Mutating a minibinder against a Spirochaetales forkhead-associated protein

The binder covers a surface of beta strands, along with a neighboring short helix and loop, on a forkhead-associated protein from Spirochaetales. Aromatic and leucine side chains lie here among several lysines. Every structure and every effect on binding described below comes from computation, with nothing measured.

The target, possibly one domain of the full protein: MGYKYCSEGHIMDPSWKYCPVCLAPLAGWLLTLDKEGKAHKFYTIHEGKSFLGAGADCELRVLGQGLSRQQAYITIIDGLCNIVDMGNGDCMKVNDVETTRSSLIDGDLIQFGEAVFKIKLL

The starting 68-residue minibinder: EPEFDAEAFDIVLDAFKEHIRQNGPLDEEQVRDFVRDVAEENGIDPEDADLIAEMFLAYAENQQAPEN

Computed backbone of the complex, before any changes:
Amino acid sequence: MGYKYCSEGHIMDPSWKYCPVCLAPLAGWLLTLDKEGKAHKFYTIHEGKSFLGAGADCELRVLGQGLSRQQAYITIIDGLCNIVDMGNGDCMKVNDVETTRSSLIDGDLIQFGEAVFKIKLL
Amino acid sequence: EPEFDAEAFDIVLDAFKEHIRQNGPLDEEQVRDFVRDVAEENGIDPEDADLIAEMFLAYAENQQAPEN
Repeated sequence: MGYKYCSEGHIMDPSWKYCPVCLAPLAGWLLTLDKEGKAHKFYTIHEGKSFLGAGADCELRVLGQGLSRQQAYITIIDGLCNIVDMGNGDCMKVNDVETTRSSLIDGDLIQFGEAVFKIKLL
Repeated sequence: EPEFDAEAFDIVLDAFKEHIRQNGPLDEEQVRDFVRDVAEENGIDPEDADLIAEMFLAYAENQQAPEN
């Protein structure tokens, strides 16, 4: 099964002219943090619903971090950001508090096992 | 730690928004130049500036669609 990538790195079906993720307004970024807490990679987050995971069907497709195929989803609607753990992998922590769902504000830390992310919101 | 990255990003983002408000959208070269200039003025490492510039290219590209 072949794929192509848009300018923001989102996986696209080869038959698509436009990346459907990029059609929605940019709302922020998800930063991967290493064990020293330094950010090395980012993923764009757009308004609407975005699945986070290692699966090809995730808008926030994060490989190499031990995430399940569909680990969680993030919604950004009317300036409100929420995350919901789908329960398929390691338990979610938001700012070091284990939870299955949470609102998010700029700078919040999200963790699944050893995978640590920081969210930056516009 | 991650505080540096968040602080650096916030400093540059605030300056970037003000610059766009005054001067309109920037192309890729202008984004890179702007971010590096602001980073230098604020003592931000060049490597962090490069990462921030890449993040802002997505922001600048998206700002060209006013309904979004």

At the start, binder helix 1 rests against the target's W29, K118 and K120, while helix 3 runs from the target's F42 across W29 to P25 and L26. Each design is made from, and compared with, the best one so far, called the template. All mutations are in the binder.

L13M in helix 1 and M55R in helix 3 together make the modelled interaction weaker. M55 lies on the target's W29, L31 and F42, whereas L13 only grazes target L122. The mutant cannot be placed reliably, so its contacts are unknown, but a charged arginine plausibly suits that nonpolar patch poorly.

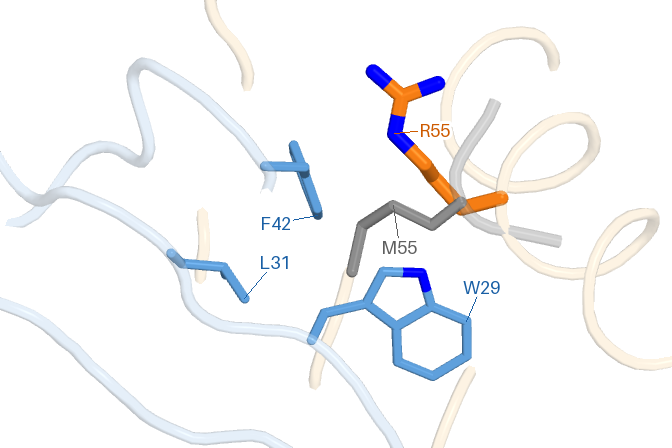
M55R beside target W29, L31 and F42, with the old side chain gray, the new one orange and target residues blue. Here and below, any dashes link polar atoms that lie close in one sampled model; the text counts only contacts that most of the models share.

P2E in the N-terminal loop, paired with M55V, is predicted to be tolerated, with no real change. Valine keeps the target's W29 and F42 but gives up L31, and E2 merely brushes target A39 and H40. A smaller nonpolar residue seems adequate at 55. The template stays.

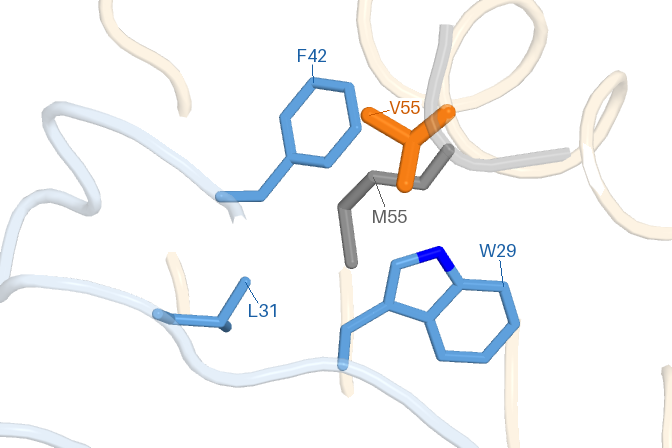
M55V with target W29, L31 and F42.

The combination of E47K, E61D and N68M is computed to be neutral and is not kept. In helix 3, position 47 is off the interface either way, and the shorter D61 loses a hydrogen bond to target S7 but escapes the like charge of target E8, effects that may cancel. At the C-terminus, M68 only skims the target's L23, where N68 covers L23 to P25.

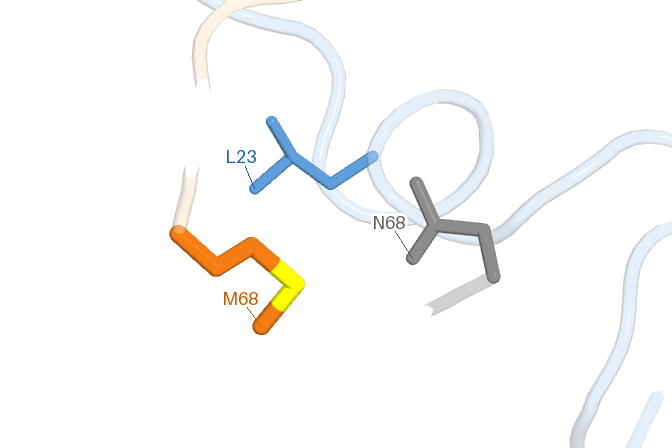
N68M near target L23, with the old binder laid onto the new pose.

A58M and P66R, both in helix 3, bring a large predicted gain. A58 sits against the target's E8, while the longer methionine reaches its F42 and T44. R66 lies on target P25, where proline has no lasting contact. Added nonpolar contact and the removal of a proline from the helix may both help. This design becomes the template.

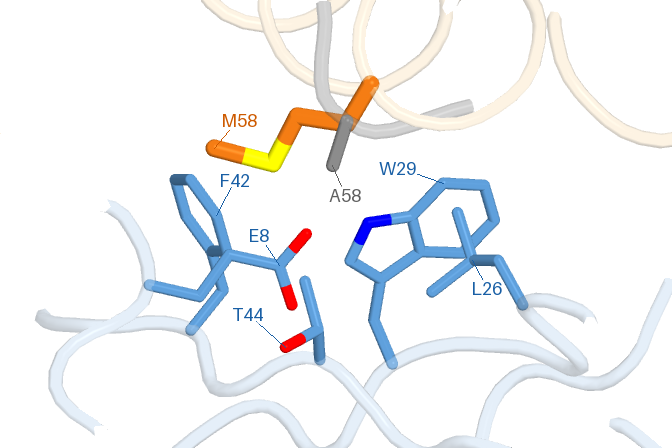
A58M among target E8, L26, W29, F42 and T44.

With E3S in the N-terminal loop and Y59V in helix 3, the modelled interaction gets stronger. S3 stays on the target's H40, losing the glutamate's hydrogen bond but also its likely repulsion from target D34. V59 keeps the tyrosine's partners, target L26 and L122, and adds W29, suggesting that a compact side chain fits well there. Both are carried forward.

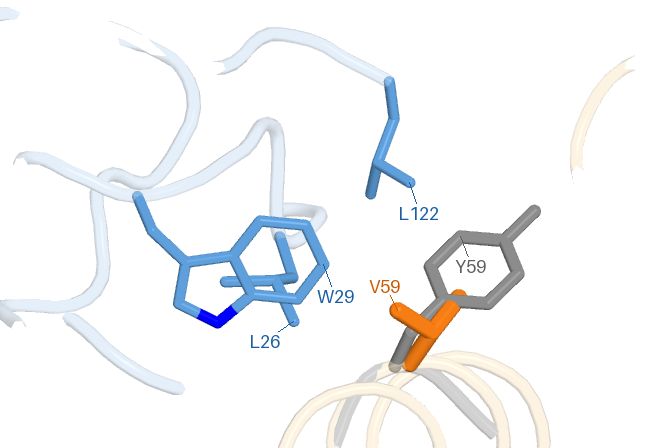
Y59V with target L26, W29 and L122.

E1D, S3R and A6Y are together predicted to be very damaging. The binder's loop loses its salt bridge to target K41 and its contact with target H40. In helix 1, Y6 reaches the target's L31 and K118 but lacks alanine's backbone hydrogen bond to target G37. The bulky ring may lever the N-terminus away.

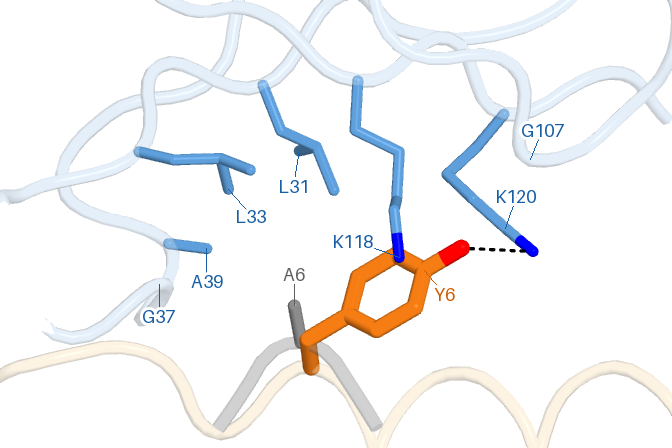
A6Y amid target L31, L33, G37, A39, K118 and K120.

The loop mutations F4K and D5F give a large predicted loss. F4 rests on the target's L31 and A39 and pairs its backbone with that of A39, and lysine does neither. The binder shifts, with F5 taking over those side-chain contacts. An aromatic ring one position along appears to be a poor substitute for the original backbone pairing.

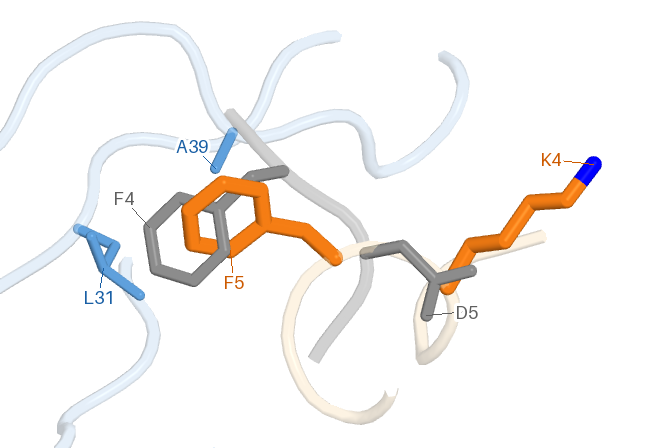
F4K and D5F near target L31 and A39, with the old binder superposed on the new pose.

E61R, alone in helix 3, is computed to be favorable and joins the template. Neither side chain holds a steady contact with the target. Elsewhere, binder F16 meets target L122 and binder L13 leaves target W29, but the contacts offer no clear explanation.

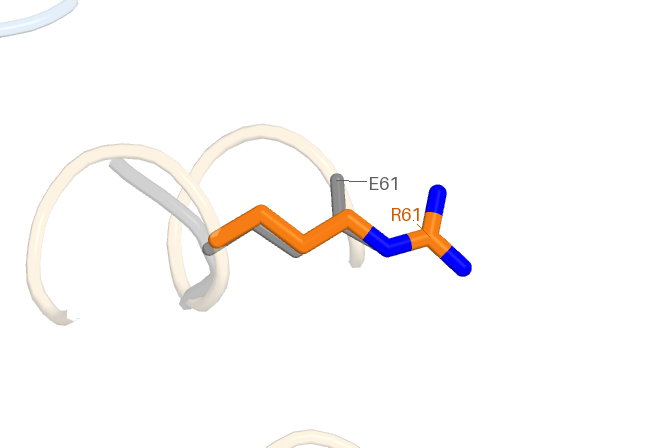
E61R, with no target residue near enough to draw.

P2H, A6V and A65L are predicted to be advantageous, and all three are kept. Position 2 remains marginal. V6 settles on the target's L31, A39 and K118, where alanine makes only light contact. In helix 3, L65 reaches target Y18, C22 and L23, which A65 does not engage. Either added nonpolar group could account for the gain, which comes despite a lost salt bridge from binder D10 to target K118.

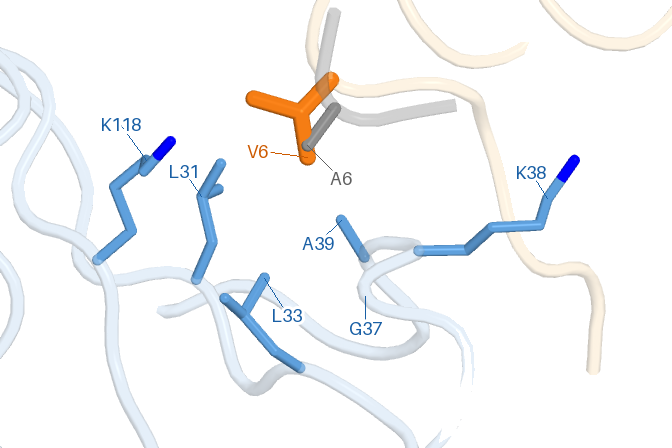
A6V with target L31, L33, G37, K38, A39 and K118.

The modelled interaction gets much weaker with D10Y and K17I in helix 1. Y10 lies along the target's K118 and K120 but cannot replace the aspartate's salt bridge to K120. I17 loses both the lysine's hydrogen bond to the backbone of target L121 and its contact with L122. This edge of the site seems to need polar partners.

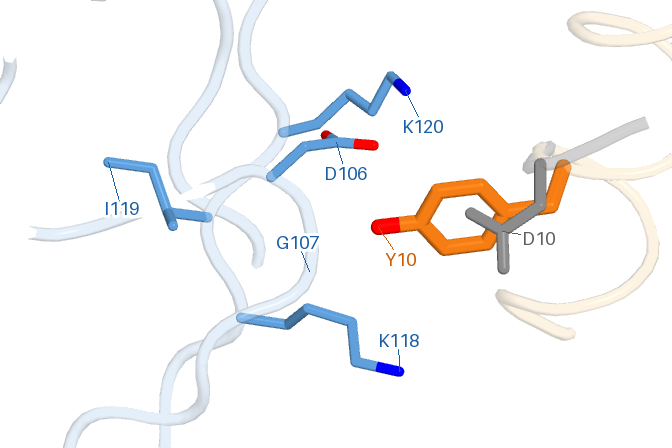
D10Y beside target D106, K118 and K120.

Pairing F4Y with D5A is computed to be strongly unfavorable. Tyrosine adds only a hydroxyl, yet position 4 loses its backbone hydrogen bond and its packing with target A39. A5 gives up just a faint contact with target K38. The hydroxyl may be hard to accommodate, though the two mutations are not separated here.

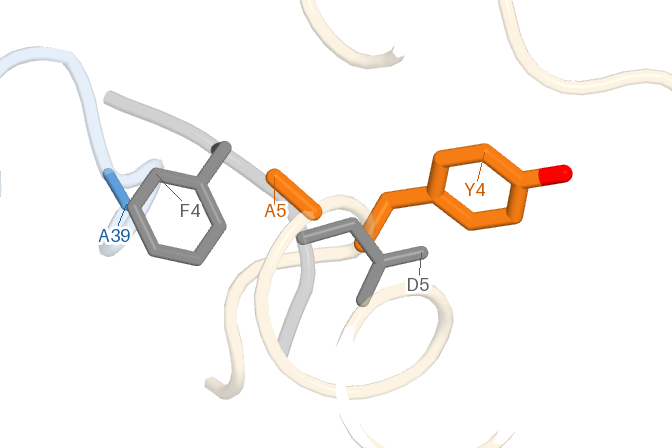
F4Y and D5A near target A39, with the old binder overlaid on the new pose.

D10Y combined with K17Y produces a large predicted loss. No dependable pose emerges, so the new contacts cannot be read. The design again removes the side chains that bond to the target's K120 and L121, which fits a need for at least one of them without showing which.

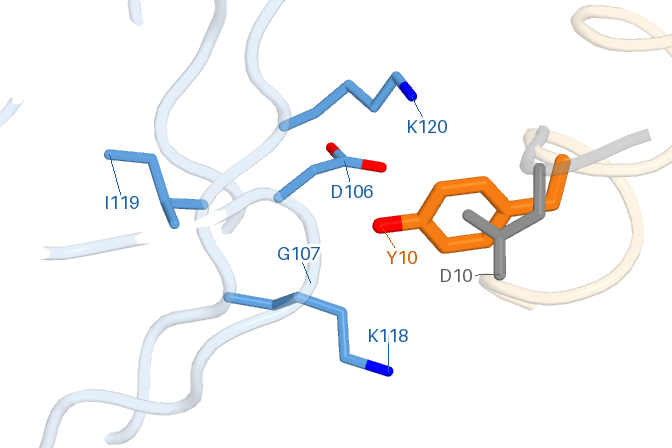
D10Y with target D106, G107, K118, I119 and K120.

E1Y, L51F and M55I are predicted to be damaging. Y1 and F51 lose the light contacts their predecessors make, with target H40 and K41 and with target F42 respectively. I55 covers the target's W29 and F42 as methionine does. The new rings find no partner, but these small changes do not single out a cause.

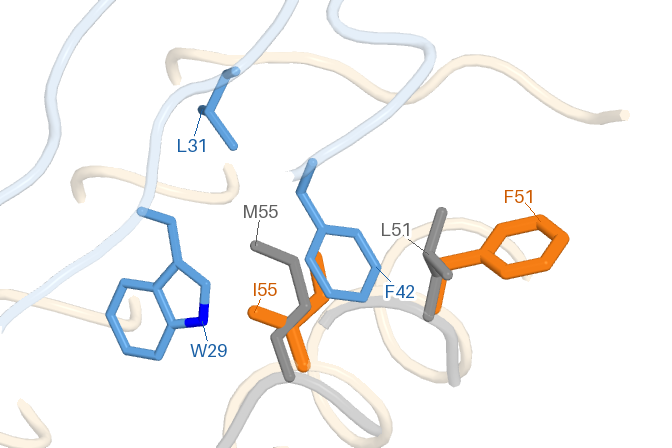
M55I and L51F with target W29, L31 and F42.

D5S leaves the modelled interaction about the same, and the template is unchanged. Serine, like aspartate, just brushes the target's K38. The charge at 5 therefore looks dispensable, which points toward position 4 as the source of the earlier losses when both were mutated.

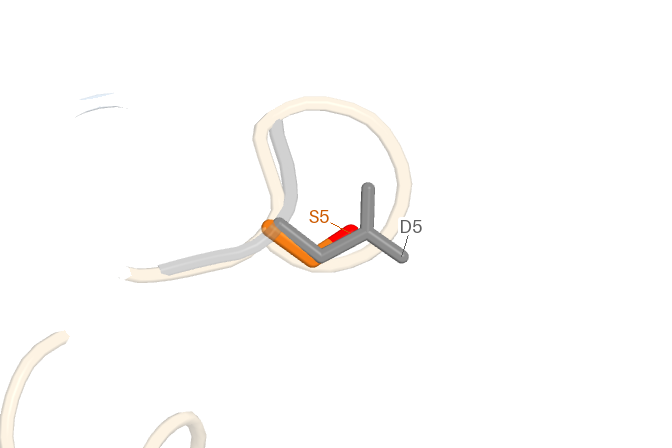
D5S, with no target residue in drawing range.

Together, V6W in helix 1 and N62Y in helix 3 are computed to be highly unfavorable. N62 hydrogen-bonds to the target backbone at C22, A24 and L26, and tyrosine trades those bonds for packing that extends to target E8, T44 and H46. W6 adds target L33 and K120, but binder F4 loses its backbone bond to target A39. Broader packing apparently does not repay the lost hydrogen bonds.

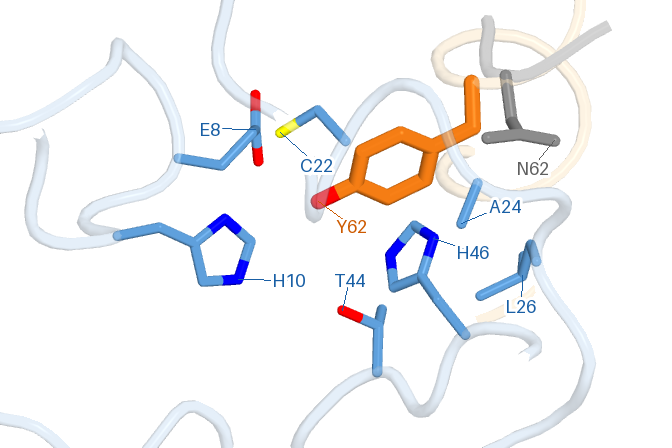
N62Y among target E8, C22, A24, L26, T44 and H46.

Q30G in helix 2 is predicted to be tolerated, without benefit, and is not adopted. Neither residue engages the target, which probably explains the indifference.

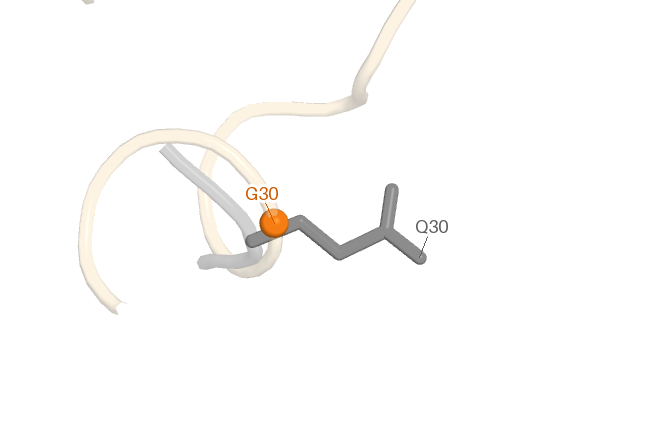
Q30G, with no target residue close enough to show.

E18A and N23G bring neither a predicted gain nor a loss, so the template stands. Both positions belong to helix 1 but stay clear of the target before and after.

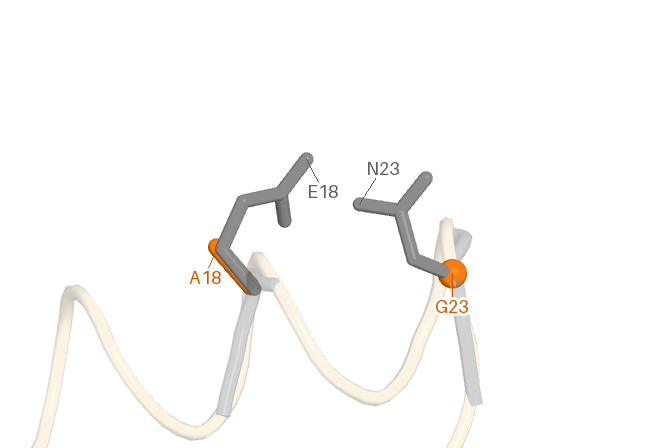
E18A and N23G, with no target residue near enough to appear.

With E1D, K17L and R66F, the modelled interaction gets far weaker. D1 stays peripheral. L17 still meets the target's L122 but cannot hydrogen-bond to its L121. F66 keeps target P25 and exchanges L23 for A24, while neighboring binder L65 comes off target Y18 and C22. The missing hydrogen bond and the disturbed end of helix 3 are both plausible causes.

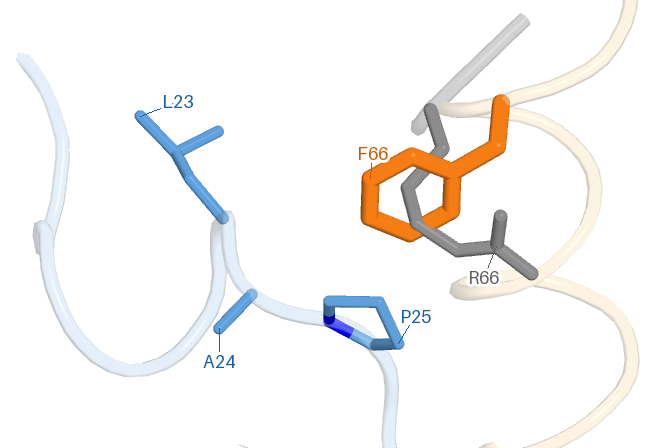
R66F by target L23, A24 and P25, with the old binder laid onto the new pose.

The best design carries P2H, E3S, A6V, A58M, Y59V, E61R, A65L and P66R. Its interface is modelled with confidence, and it shows a large predicted gain over the start.

Its sequence: EHSFDVEAFDIVLDAFKEHIRQNGPLDEEQVRDFVRDVAEENGIDPEDADLIAEMFLMVARNQQLREN

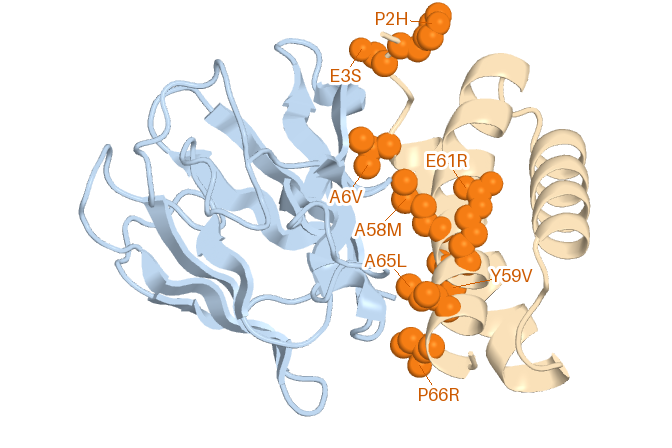
The whole final complex, with the target pale blue, the binder pale orange and side chains that differ from the start as orange spheres.

On this target, the predictions favor a nonpolar face on binder helix 3: methionine or valine at 55 over the target's W29 and F42, methionine at 58 reaching its F42 and T44, and valine at 59 among its L26, W29 and L122. Binder F9 and F56 also cover target W29, and binder L65 and R66 extend the interface to target Y18, L23 and P25. At the other end, binder position 6 favors a modest nonpolar side chain such as valine. Most of these preferences come from grouped mutations. R61 is favored on its own, though it has no steady contact.

Around that core, the predictions favor keeping specific polar links: binder F4 paired with the backbone of target A39, an acid at 10 for target K120, lysine at 17 for the backbone of target L121, and asparagine at 62 for the target backbone from C22 to L26. They disfavor designs that put a charge at 55, place a large aromatic at 6, replace F4, or exchange those polar side chains for hydrophobic bulk.